# Designing a minibinder against RimP

How does a small protein grip a surface that mixes exposed backbone, greasy patches and charges of both signs? That is the problem at this site on ribosome maturation factor RimP from Angustibacter, where a strand edge lies beside a helix. Covering polar groups costs them their water, so they need replacement partners. Every structure and binding effect described here is computed, not measured.

Target sequence: MARHHQAGGGSDSSLQDAVRDAIAPAAADLGLVVEEVVAAPAGSRRLLRVVVDLADDRADDAAALSLDAVAEASRRISEVLDADDVVPGAYVLEVTSPGVDRPLTDPRHFRRNRRRKVEVRLRDGSSVTGRVVEAGEALELDVEGPKKGTTARRQIAWDDVLRGQVQVEFKPIDGARDHDDESDVDSEQED

Starting binder: MSIKVRLFFPDDGNIIELYAPSKEEAIEIIIKLADEDDPKKKDIVMVSVREGDTASVIIPKNKR

The 64-residue binder lays its fourth strand along target residues Y91 to S97, while its first helix covers the region around target R45. Each step edits the working design, the best so far, and is compared with it.

## Step 1

What do K41Q, S48A, V57T and K61E do together? Binder K41 has no lasting target contact, S48 grazes target L67, and V57 rests against target V70, A71 and S74. Binder K61 forms a salt bridge with target D82.

Prediction: The variant comes out far behind. Binder T57 gains a hydrogen bond to target S74, but E61 loses the salt bridge. Placing an acid near target D82 is a plausible cost, though no edit is isolated.

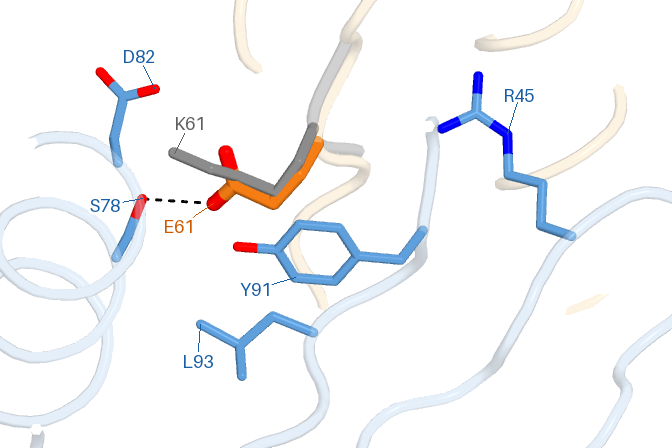
K61E near target S78, D82 and Y91, with the old side chain gray, the new one orange and target residues blue. Each close-up shows one of several predicted models, with close polar atoms joined by dashes; only those that persist from model to model count as bonds in the text.

## Step 2

How does A34P fare? Binder A34 sits in the first helix and just brushes target R45.

Prediction: This edit comes out behind. Binder P34 makes no lasting contact, and its neighbor D35 loses its bonds to target S44 and R45. Proline lacks a backbone NH and may distort the helix that positions D35.

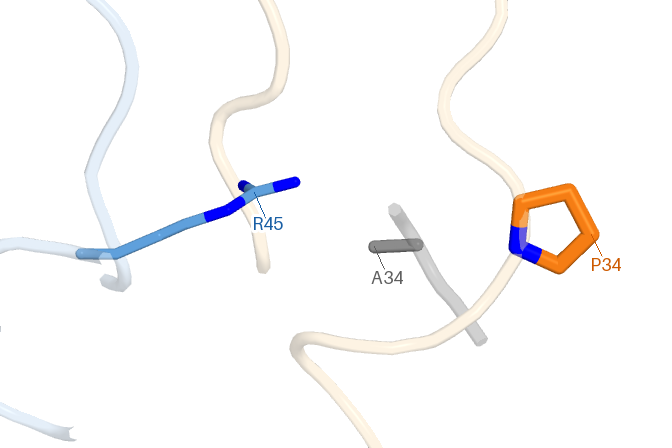
A34P beside target R45.

## Step 3

What follows from R50K, A55E, K61F and N62H? Binder R50 skims target A64, L65 and L67, while A55 touches target L67 and V70 and pairs with the S97 backbone. Binder K61 bridges to target D82, and N62 hydrogen-bonds to target R45.

Prediction: The set falls far behind. Binder H62 reaches target S78, D82 and Y91, but F61 loses its hold and E55 no longer pairs with target S97. The strand pairing probably frays at both ends.

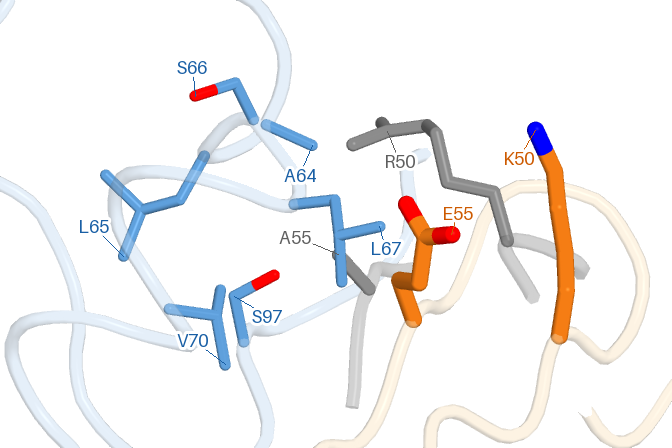
A55E and R50K near target L65, L67, V70 and S97.

## Step 4

What about A34L? The alanine in the binder's helix makes only glancing contact with target R45.

Prediction: Leucine comes out ahead, and A34L enters the working design. Binder L34 lies against target R45, whose long hydrocarbon stem can accommodate a nonpolar neighbor. That contact seems to outweigh the loss of others, including binder I59 against target L93.

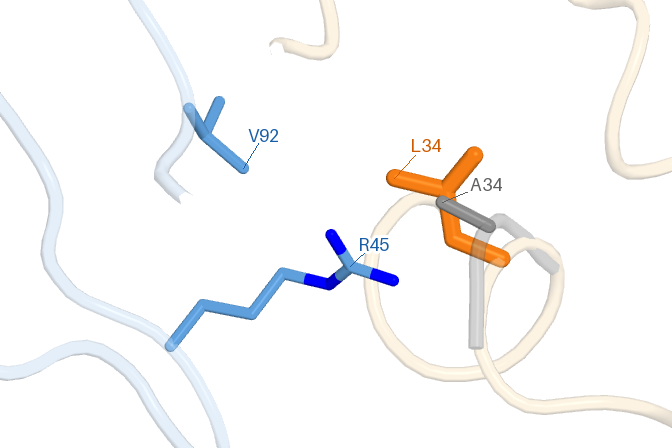
A34L with target R45 and V92.

## Step 5

What happens with M46E, R50I, S56Q and I58K? Binder M46 brushes target A71 and R75, and R50 brushes target L65 and L67. On the pairing strand, binder S56 hydrogen-bonds to target T96 and I58 leans on target E94.

Prediction: The variant lands far behind, without a reliable binding arrangement. Two long polar side chains may disturb the pairing strand, but there are no trustworthy contacts to show which edit matters.

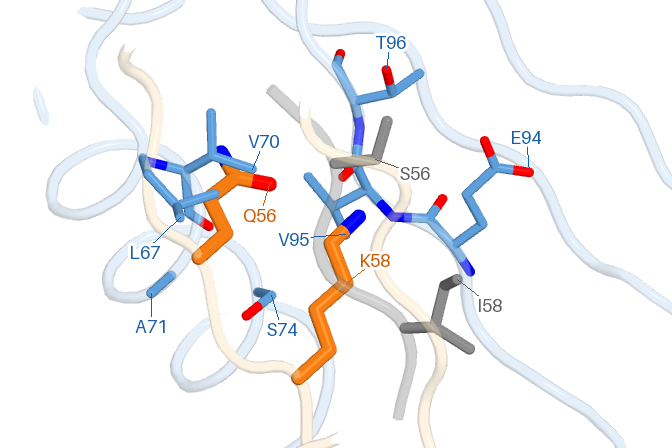
S56Q and I58K near target E94, V95 and T96, with the variant laid onto the earlier design's pose.

## Step 6

How do L34V, S56T, I58R and K61N combine? Binder L34 covers target R45, S56 bonds to target T96, I58 meets target E94, and K61 links to target S78 and D82.

Prediction: They come out far behind, and the binder's placement is uncertain. Changing four contacting residues at once, including the partner of target D82, may remove too much support.

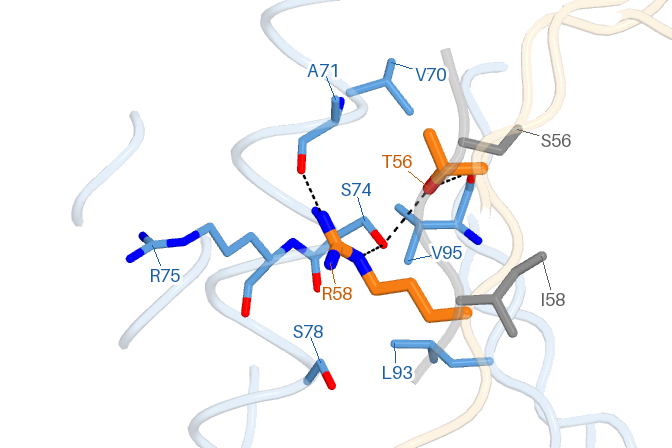
S56T and I58R with target V70, S74, L93 and V95.

## Step 7

What does T54Q do? Binder T54, at the start of the pairing strand, lightly touches target T96 through G99.

Prediction: It comes out about level and is not carried forward. Binder Q54 hydrogen-bonds to target T96 and the S97 backbone and rests on P98 and G99. These bonds may only repay the cost of displacing water and restraining a flexible side chain.

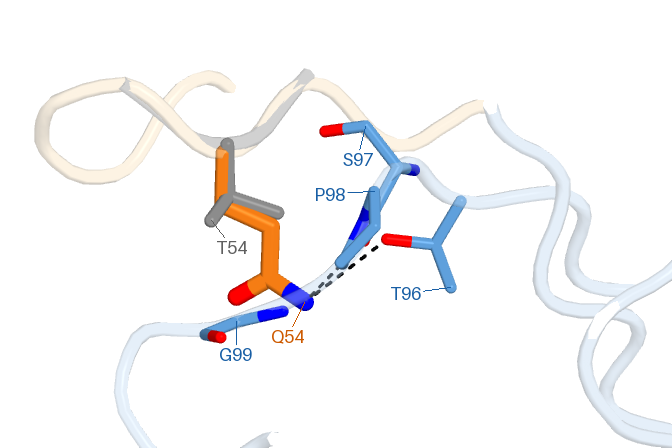
T54Q beside target T96 to G99, with the old binder laid onto the new pose.

## Step 8

What is the effect of M46E alone? Binder M46, on the third strand, grazes target A71 and R75.

Prediction: The edit comes out far behind. Binder E46 still grazes target A71 but forms no salt bridge with R75, and binder N62 loses its bond to target R45. An unpaired charge beside alanine may be costly, although such light contacts hardly explain the size of the drop.

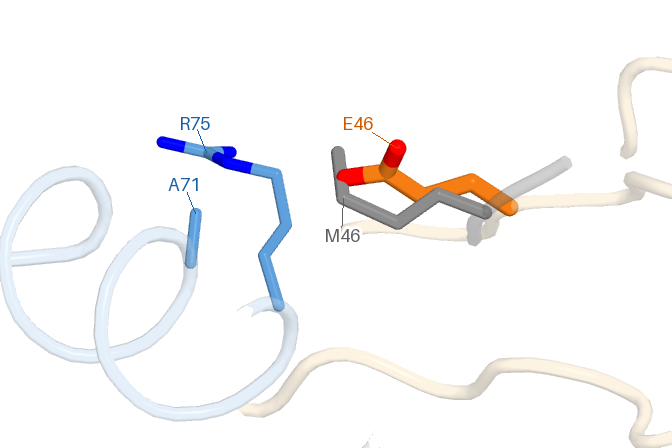
M46E near target A71 and R75.

## Step 9

Where do K23R, K40H, R50E and I58V lead? Binder K23 lies against target E94 and forms a salt bridge with it, close to positively charged target R49. Binder K40 has no lasting contact, R50 skims target L65 and L67, and I58 touches target E94.

Prediction: The combination ends far behind. Binder R23 keeps the bridge but loses the close fit against target E94, E50 loses contact, and V58 still touches E94. The looser fit at position 23 may contribute.

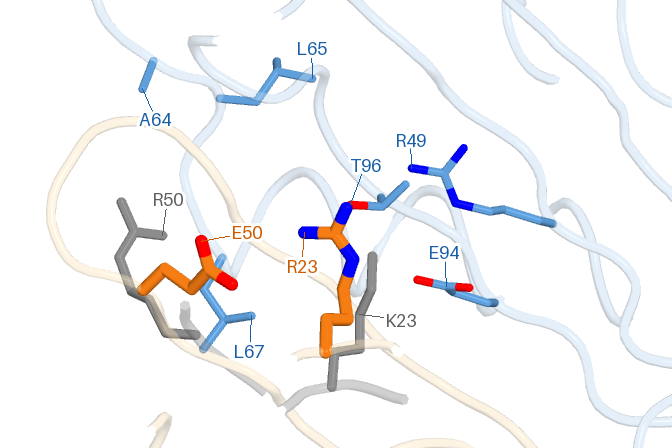
K23R and R50E with target R49, L65, L67 and E94.

## Step 10

How do I27L, D35T, M46A and I58V fare? Binder I27 rests on target L47, and D35 bonds to target S44 and R45. Binder M46 brushes target A71 and R75, while I58 meets target E94.

Prediction: This group comes out behind. Binder T35 touches target R45 but loses both polar links, L27 leaves target L47, and binder L34 no longer fits against R45. The helix probably holds less well.

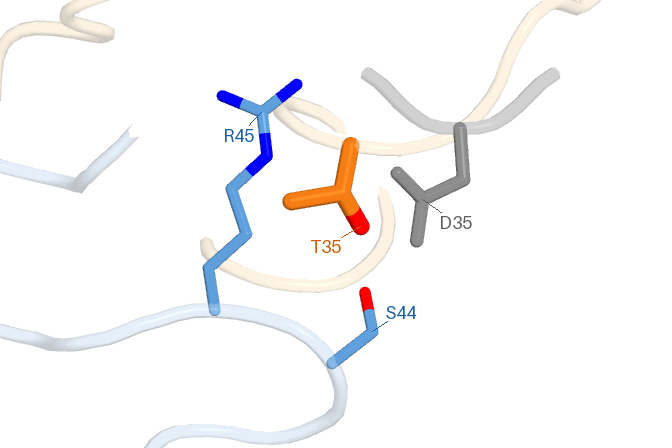
D35T beside target S44 and R45.

## Step 11

What comes of L34A, V49R, D53N and T54D? Binder L34 lies on target R45. The others make light contacts: V49 with target L67, D53 with target A64, S97 and R116, and T54 with target T96 through G99.

Prediction: The variant finishes behind. All four replacements only graze the target, and binder S48 loses its fit against target L67. Undoing the leucine gain of step 4 could account for part of the drop.

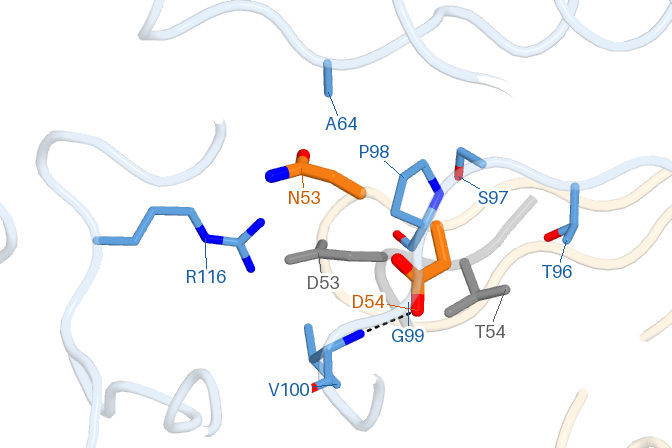
T54D and D53N near target A64, S97, P98 and R116.

## Step 12

What do K23L, L34A, V57A and K63E change? Binder K23 bridges to target E94, L34 covers target R45, V57 sits against target V70, A71 and S74, and K63 bridges to target D85.

Prediction: Together they come out far behind. Both salt bridges disappear, and binder A57 keeps its backbone pairing but reaches only V70 on the target helix. Lost charge pairing and poorer filling probably both contribute.

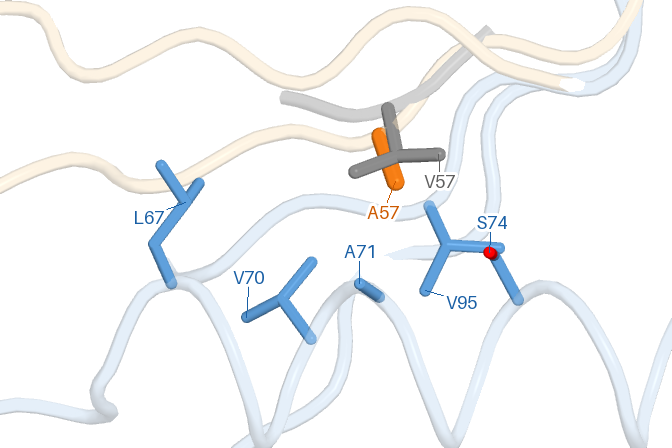
V57A with target V70, A71, S74 and V95.

## Step 13

What does K23R do alone? Binder K23 fits against target E94 and pairs with its charge, with target R49 nearby.

Prediction: Arginine comes out far behind. The salt bridge remains, as does the like charge near target R49, but the close fit against E94 goes. Arginine's broad tip may suit this space less well than lysine's compact one. This edit could be enough to explain step 9.

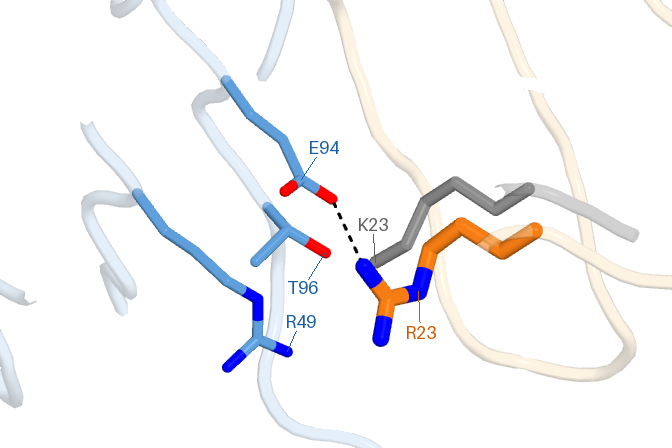
K23R near target R49, E94 and T96.

## Step 14

How does T54I compare? Binder T54 skims the target stretch from T96 to G99.

Prediction: Isoleucine comes out behind. Binder I54 rests on target G99 alone. Unlike threonine or glutamine, its side chain cannot hydrogen-bond, which may be a drawback beside exposed backbone.

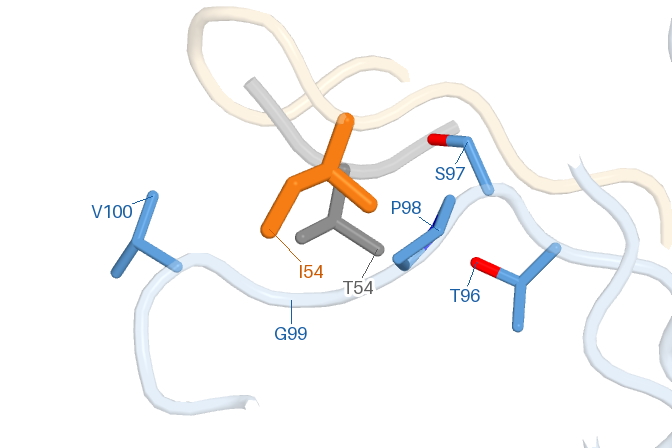
T54I beside target T96 to V100.

## Step 15

What results from L34F, D35I, V49D and K61E? Binder L34 and D35 both engage target R45, V49 brushes target L67, and K61 pairs with target D82.

Prediction: The set comes out far behind, with no dependable placement on the target. The edits remove the binder's side of two salt bridges, a likely cost, though their separate effects are unknown.

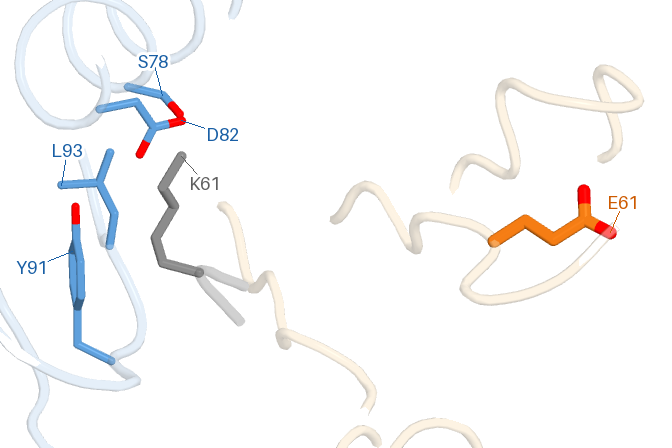
K61E near target S78, D82 and Y91, with the variant laid onto the earlier design's pose.

## Step 16

What happens with F9Y, T54Q, A55V and N62D? Binder F9 has no lasting contact, and T54 skims target T96 through G99. Binder A55 touches target L67 and pairs with the S97 backbone, while N62 hydrogen-bonds to target R45.

Prediction: The variant comes out ahead, and all four edits are kept. Binder V55 reaches target V70 as well as L67, D62 forms a salt bridge with target R45, and Q54 repeats its earlier bonds. Binder Y9 stays clear of the target, and I27 loses target L47. Since T54Q alone was level, better filling and charge pairing are plausible sources of the gain, but neither is isolated.

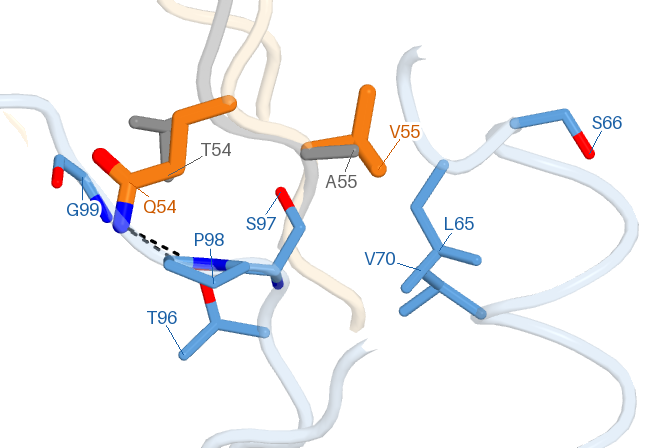
A55V and T54Q with target V70, T96, S97 and P98.

## What this target wants

The best design carries F9Y, A34L, T54Q, A55V and N62D. It comes out far ahead of the starting binder in the prediction, with a confidently modelled interface.

Final binder: MSIKVRLFYPDDGNIIELYAPSKEEAIEIIIKLLDEDDPKKKDIVMVSVREGDQVSVIIPKDKR

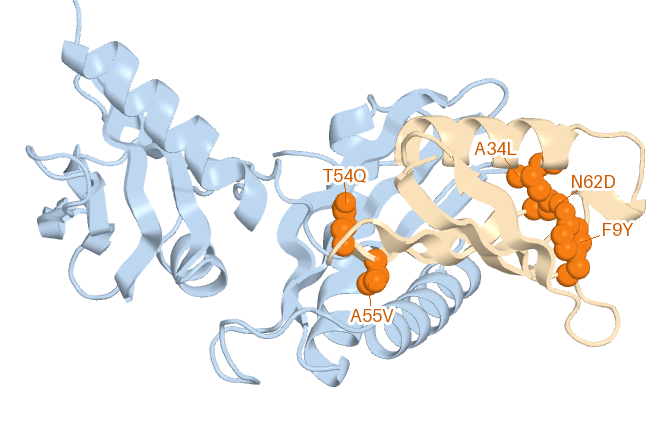
The final complex, with the target pale blue, the binder pale orange and side chains that differ from the start as orange spheres.

The predictions favor a strand whose positions 55, 57, 59 and 61 pair with the backbone of target S97, V95, L93 and Y91. Nonpolar V55, V57 and I59 fill the space against the target helix, while binder S56 and I58 meet target T96 and E94. Position 54 accepts threonine or glutamine better than isoleucine.

Around that strand, they favor binder lysines at 23 and 61, facing target E94 and D82. Target R45 takes both a nonpolar neighbor, binder L34, and acidic partners, binder D35 and D62.

Single edits argue against proline at binder position 34, glutamate at 46 and arginine at 23. With less certainty, the grouped edits argue against giving up salt bridges, shrinking V57 or putting a charge at 55.